# Fitting a Minibinder to the Pocket of a Peptidylprolyl Isomerase

A tryptophan sits among phenylalanines and tyrosines in the hydrophobic pocket of our target, a peptidylprolyl isomerase. We follow a 66-residue minibinder at this site, making each swap on the best design so far. Nothing here is measured in a laboratory: structures and outcomes alike come from computer prediction.

Target sequence: MTVTVETLQAGDGQNFPKKGDTVSMHYVGTLLNGNKFDSSRDRGQPFQTKIGVGQVIKGWDEGVPQLSLGQKAKLTCTPDYAYGSRAMGNIIPANSTLIFEVELLKIN

Starting binder: ERRVEELSVEEIAEVFRRHGILLAEEFEKQAKAIEDPEAQRAYMREVVEAVRDYWRERGLGEFRLN

Here is the predicted structure of the unmutated complex.
């Protein structure tokens, strides 16, 4: 199991992103030790991306399509589903498991 | 295809944003806080290399600064 999806708040149960859809989301990303490394909520702007096409980390590409519109979820992404073996600047250590608390705000 | 040395911090961050790199804004913030130009440029090279390694590990091919 490489990305774990834990529902924090149910969505509509009907509208799920498809490959190539553009989603708008809020997220807060933390390391396993609890350190926050990124947050769209802190910026006050939802993050928008195509999903299922390799633009974002694999944990999102596989985890976000499991969410329905309005859902809040916790995604736990092992390194292979995050940034892998390479440290990302001074932000993400090598081989980090990443935790994202996400909210699916809009599809297309 | 442009090289790291040819682009400003802001230009590289914009390339990252266009390619969906979640950390683009944090990279830009950290780079701008580096006062020594040589150190700032070294940081940017390291970050671009990390993104290139990630792109290859993901199977997305060669990440290009365009």
């Amino acid at each position: 199991m490489t990305v774990t999806v834990e529902t924090l708040q149910a969505g509509d149960g009907q509208n799920f992103p498809k490959k190539g859809d553009t989603v708008s989301m809020h997220y807060v990303g933390t390391l396993l030790n609890g350190n926050k490394f990124d947050s769209s909520r802190d910026r006050g702007q939802p993050f928008q991306t195509k999903i299922g096409v390799g633009q974002v980390i694999k944990g999102w590409d596989e985890g976000v399509p499991q969410l329905s519109l309005g859902q809040k979820a916790k995604l736990t992404c092992t390194p292979d589903y995050a940034y892998g073996s390479r440290a990302m600047g001074n932000i993400i250590p090598a081989n980090s498991t990443l935790i994202f608390e996400v909210e699916l705000l809009k599809i297309n | 295809e442009r090289r790291v040395e040819e682009l400003s911090v802001e230009e590289i961050a914009e390339v990252f944003r266009r390619h969906g790199i979640l950390l683009a804004e944090e990279f830009e913030k950290q780079a701008k806080a580096i006062e020594d130009p040589e150190a700032q440029r070294a940081y940017m090279r390291e970050v671009v290399e990390a993104v290139r390694d990630y792109w290859r590990e993901r199977g997305l091919g060669e990440f290009r600064l365009n």

A binder loop places Leu22 against the target's Tyr27, Phe47, Trp60 and Phe100, and Leu23 against its Phe37, Tyr83, Met88 and Ile92. Binder helices 2 and 3 rest on the surrounding rim.

## The rim and the flanking helices

Step 1 makes E25Q in helix 2, with no appreciable predicted change. The binder's Glu25 forms a salt bridge with target Arg43, and glutamine replaces it with a hydrogen bond, apparently a fair exchange. The starting design stays.

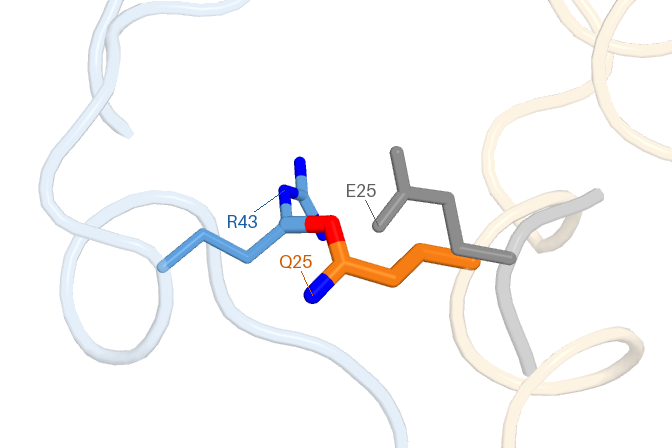
E25Q beside target Arg43, with the old side chain in gray, the new one in orange and the target in blue. These views use one predicted model apiece and draw its polar contacts as dashes; the text goes by what most predictions agree on, which may be fewer bonds.

Step 2, E11Q in helix 1, leaves the prediction about level and is not kept. Neither side chain makes steady contact with the target, which probably explains why the charge matters little.

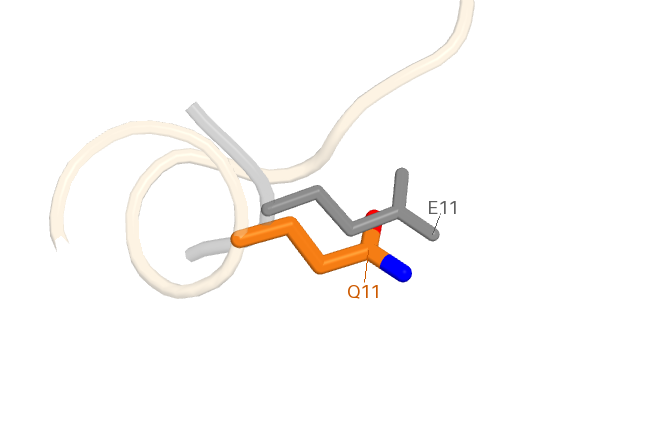
E11Q, with no target residue close enough to draw.

Step 3, Q30R in helix 2, brings a large predicted gain. The binder's Gln30 rests on target Ile91, whereas arginine lies against target Asn90 and hydrogen bonds to its backbone. A long side chain tipped with hydrogen bond donors plausibly suits this exposed loop.

Other shifts may contribute. The binder's Arg17 meets target Arg43, and its Leu23 gains a backbone hydrogen bond to target Asp38 while leaving target Phe37 and Tyr83. Q30R is carried forward.

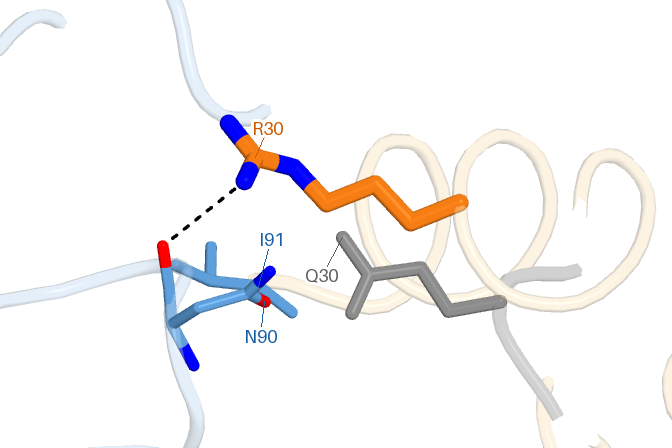
Q30R with target Asn90 and Ile91.

## The aromatic pocket and its surroundings

Step 4 makes L22P in the binder's loop, for a large predicted loss. In the best design so far, Leu22 contacts target Phe47, Ile57, Trp60 and Phe100, and its backbone hydrogen bonds to target Tyr83. Proline touches only the target's Tyr27 and Phe100 and loses that bond. Its ring probably fills less of the pocket while constraining the loop, and leucine stays.

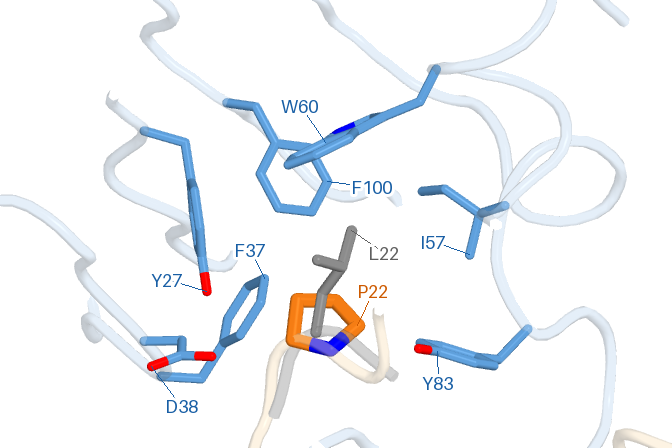
L22P among target Tyr27, Ile57, Trp60, Tyr83 and Phe100.

In step 5, Y43F in helix 3 is predicted to be neutral. The binder's Tyr43 hydrogen bonds to target Asn90, while phenylalanine settles against target Ile91. The hydroxyl seems dispensable, perhaps because new packing compensates, but the swap is not adopted.

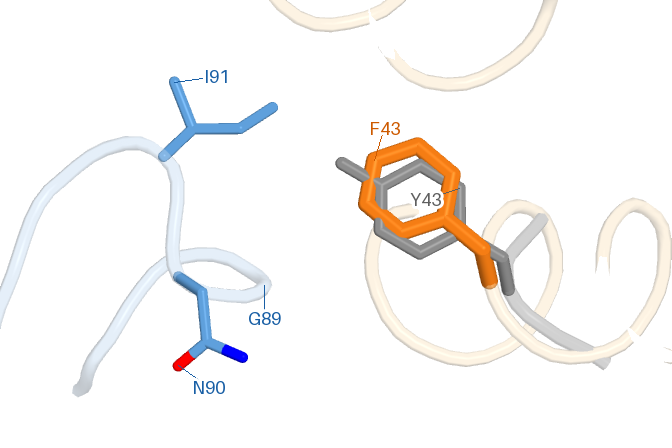
Y43F near target Gly89, Asn90 and Ile91.

With L22D, step 6 produces a large predicted loss. Aspartate keeps the backbone bond to target Tyr83 and adds a side-chain bond to it, but gives up the target's Phe47, Ile57 and Trp60. Burying a carboxylate among hydrophobic groups likely costs more than a hydrogen bond repays. The swap is discarded.

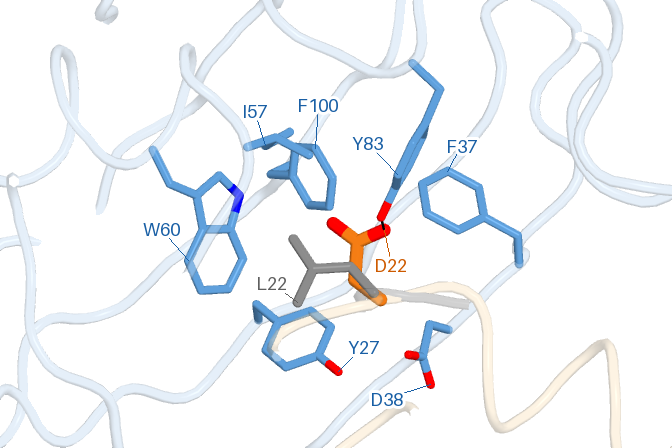
L22D surrounded by target Ile57, Trp60, Tyr83 and Phe100.

Step 7, H19R in helix 1, makes little predicted difference. Both side chains only graze target Gln55, so the added length and charge appear to find no partner. Histidine remains.

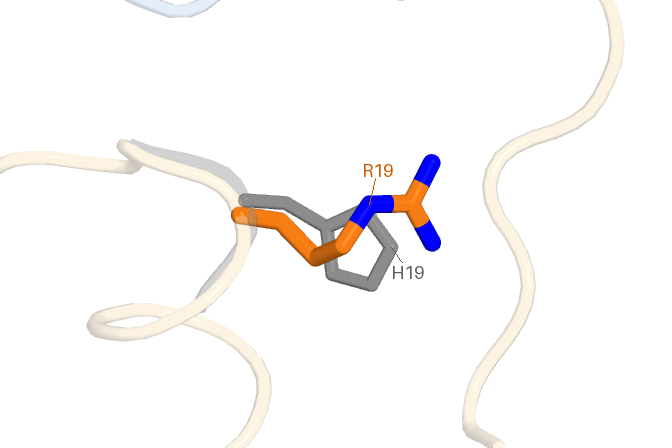
H19R, with no target residue near enough to be shown.

L22V, in step 8, gives a predicted loss, though a smaller one than proline or aspartate. Valine still reaches target Trp60 and Phe100 and keeps the backbone bond to target Tyr83, but misses the target's Phe47 and Ile57. Together, these variants suggest that the pocket needs both hydrophobic character and reach. Leucine is retained.

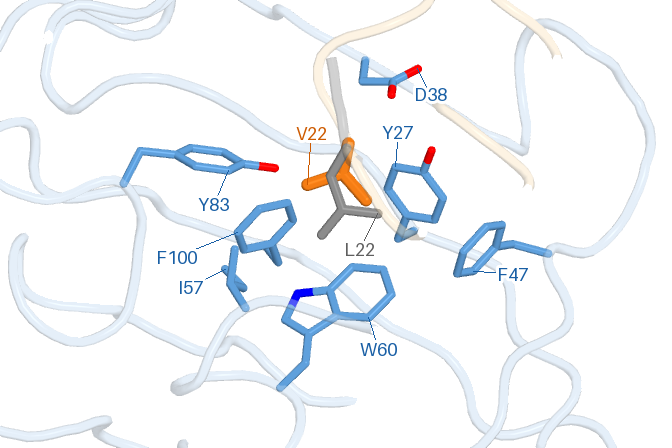
L22V with target Phe47, Ile57, Trp60, Tyr83 and Phe100.

## The target loop from Arg86 to Asn90

Step 9 makes R30F, and the result is a predicted loss. Phenylalanine still lies against target Asn90, but its ring cannot hydrogen bond to the backbone there. Glutamine also lacks that bond in the starting design, so arginine's advantage may be its combination of length and polarity. The binder keeps Arg30.

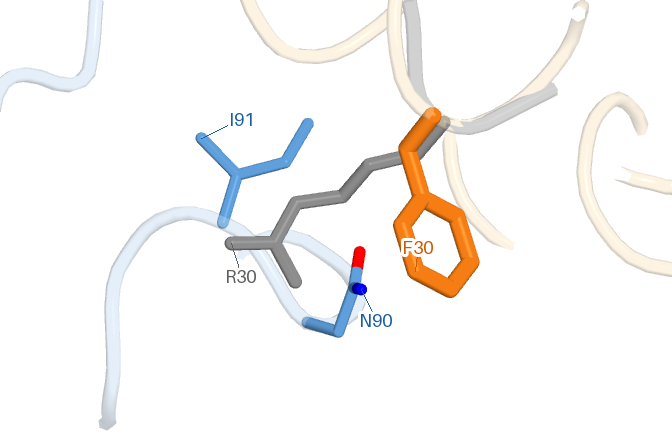
R30F next to target Asn90 and Ile91.

In step 10, V51M in helix 3 leads to a predicted loss and is dropped. Either side chain only brushes target Met88, so local contacts do not explain the result. Farther away, the binder's Leu22 loses its backbone bond to target Tyr83 and its Arg17 leaves target Arg43, which may reflect a shift in seating.

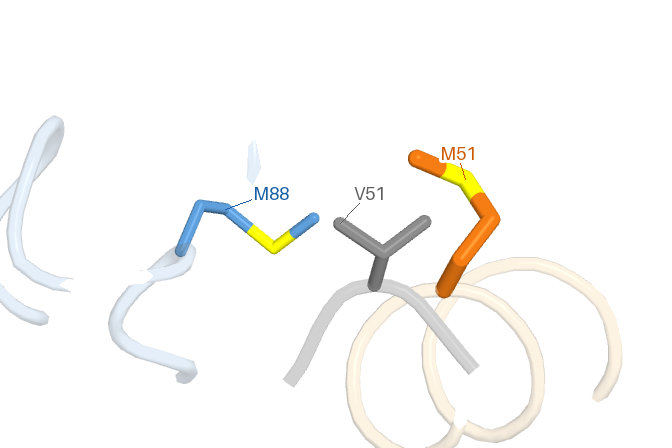
V51M beside target Met88.

Step 11, E57S in helix 3, leaves the prediction essentially unchanged. A salt bridge from the binder's Glu57 to target Arg86 becomes a hydrogen bond from serine. A neutral polar partner seems sufficient, possibly because the binder's Asp53 can also pair with that arginine. Glutamate stays.

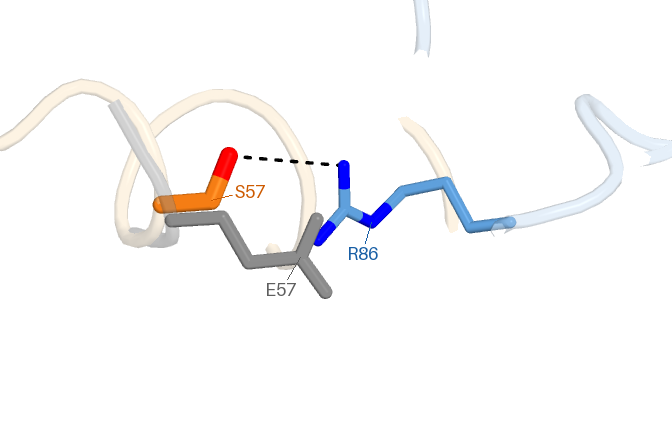
E57S with target Arg86.

## The charged edge and the pocket entrance

Step 12 makes E25Q on the binder that carries Arg30, and it yields a predicted gain. Here the binder's Glu25 sits close to the like charges of target Asp38 and Asp42. Glutamine keeps a hydrogen bond to the backbone of target Ser39 and adds one to Asp42, presumably turning repulsion into attraction. The gain comes even though the binder's Arg30 loses its bond to target Asn90.

In step 1 the same swap removes a salt bridge, so its value appears to depend on the neighbors it faces. E25Q now joins Q30R.

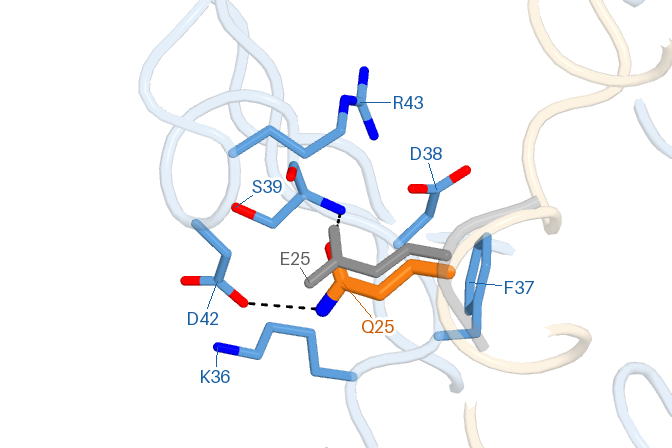
E25Q among target Asp38, Ser39, Asp42 and Arg43.

For I21T in the binder's loop, step 13 returns a large predicted loss. Isoleucine makes only glancing contact with target Asp38 and Tyr83, as threonine does with target Gln55, so direct contacts explain little. The binder's neighboring Leu22 trades target Ile57 for Tyr27, hinting that Ile21 helps shape the loop. Isoleucine is kept.

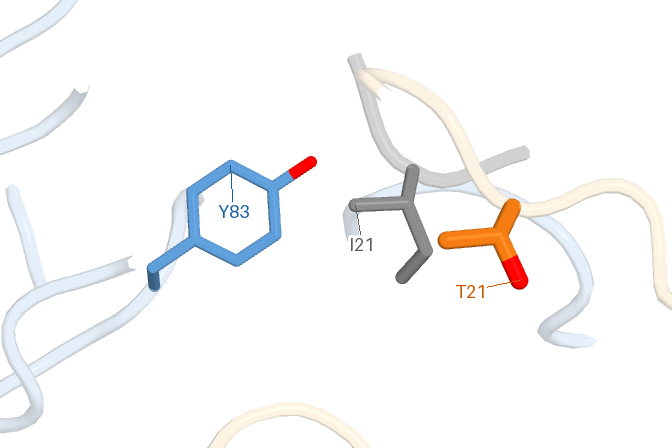
I21T near target Tyr83.

Step 14, R17V in helix 1, results in a large predicted loss. The binder's Arg17 lies against target Arg43 despite their shared charge, while valine makes no lasting contact. The salt bridge from binder Arg58 to target Asp61 also disappears. Arginines can stack, and this packing may steady the binder enough to outweigh repulsion. Arginine stays.

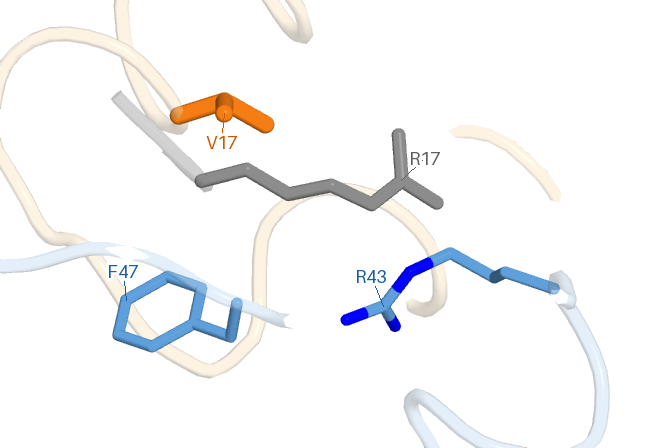
R17V with target Arg43 and Phe47.

Q25H, in step 15, brings a large predicted loss. The binder's Gln25 engages target Asp38, Ser39 and Asp42, but histidine touches only target Arg43. The backbone bond of binder Leu22 also moves from target Tyr83 to Tyr27. The rigid ring probably cannot reproduce the flexible amide's hydrogen bonds, and the swap is set aside.

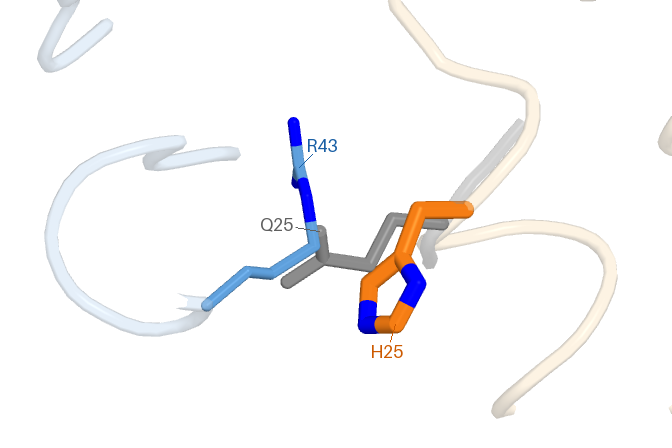
Q25H near target Arg43, with the old binder laid onto the new pose.

Step 16 makes L23F in the binder's loop, for a predicted gain. Phenylalanine preserves leucine's backbone bond to target Asp38 and its contacts with target Met88, Ile91 and Ile92, and it also reaches target Tyr83. The larger ring likely fills this hydrophobic patch more fully. Elsewhere, the binder's Arg30 regains its bond to target Asn90. L23F is kept.

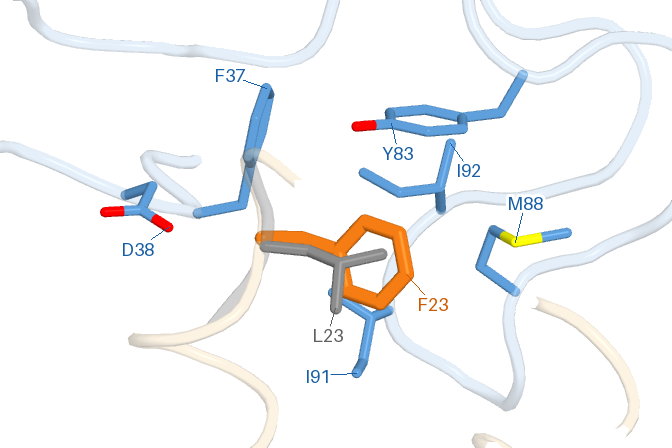
L23F among target Asp38, Tyr83, Met88, Ile91 and Ile92.

## The whole interface

The best design overall is L23F+E25Q+Q30R, a large predicted gain over the start, with a confidently modelled interface.

Final binder: ERRVEELSVEEIAEVFRRHGILFAQEFEKRAKAIEDPEAQRAYMREVVEAVRDYWRERGLGEFRLN

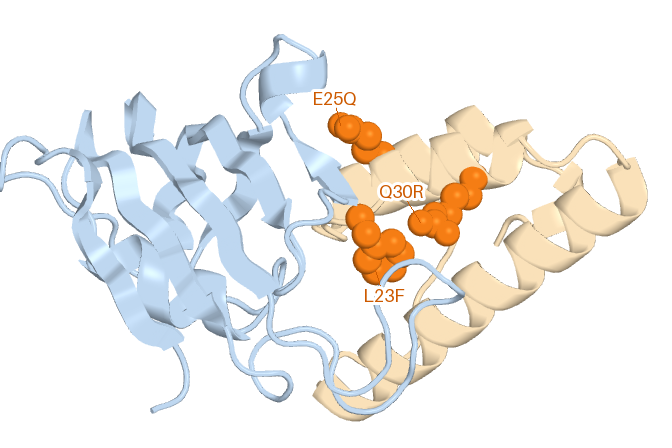
The final complex, with the target in pale blue, the binder in pale orange and the side chains of L23F+E25Q+Q30R as orange spheres.

At the center, the predictions favor a hydrophobic binder loop. Leu22 reaches into the pocket around target Trp60, Phe23 covers the patch beside target Tyr83, and Ile21 may support both. Proline, aspartate and valine at position 22 are disfavored, as is threonine at 21.

At the rim, they favor arginine at binder position 30, a long donor for the backbone of target Asn90, over glutamine or phenylalanine. Once binder position 25 faces target Asp38 and Asp42, they favor a neutral amide there over an acid or histidine. Binder positions 11, 19, 43 and 57 tolerate the swaps tried. The predictions argue against enlarging the binder's Val51 to methionine, and against shortening its Arg17 to valine, even though that arginine rests against a like charge.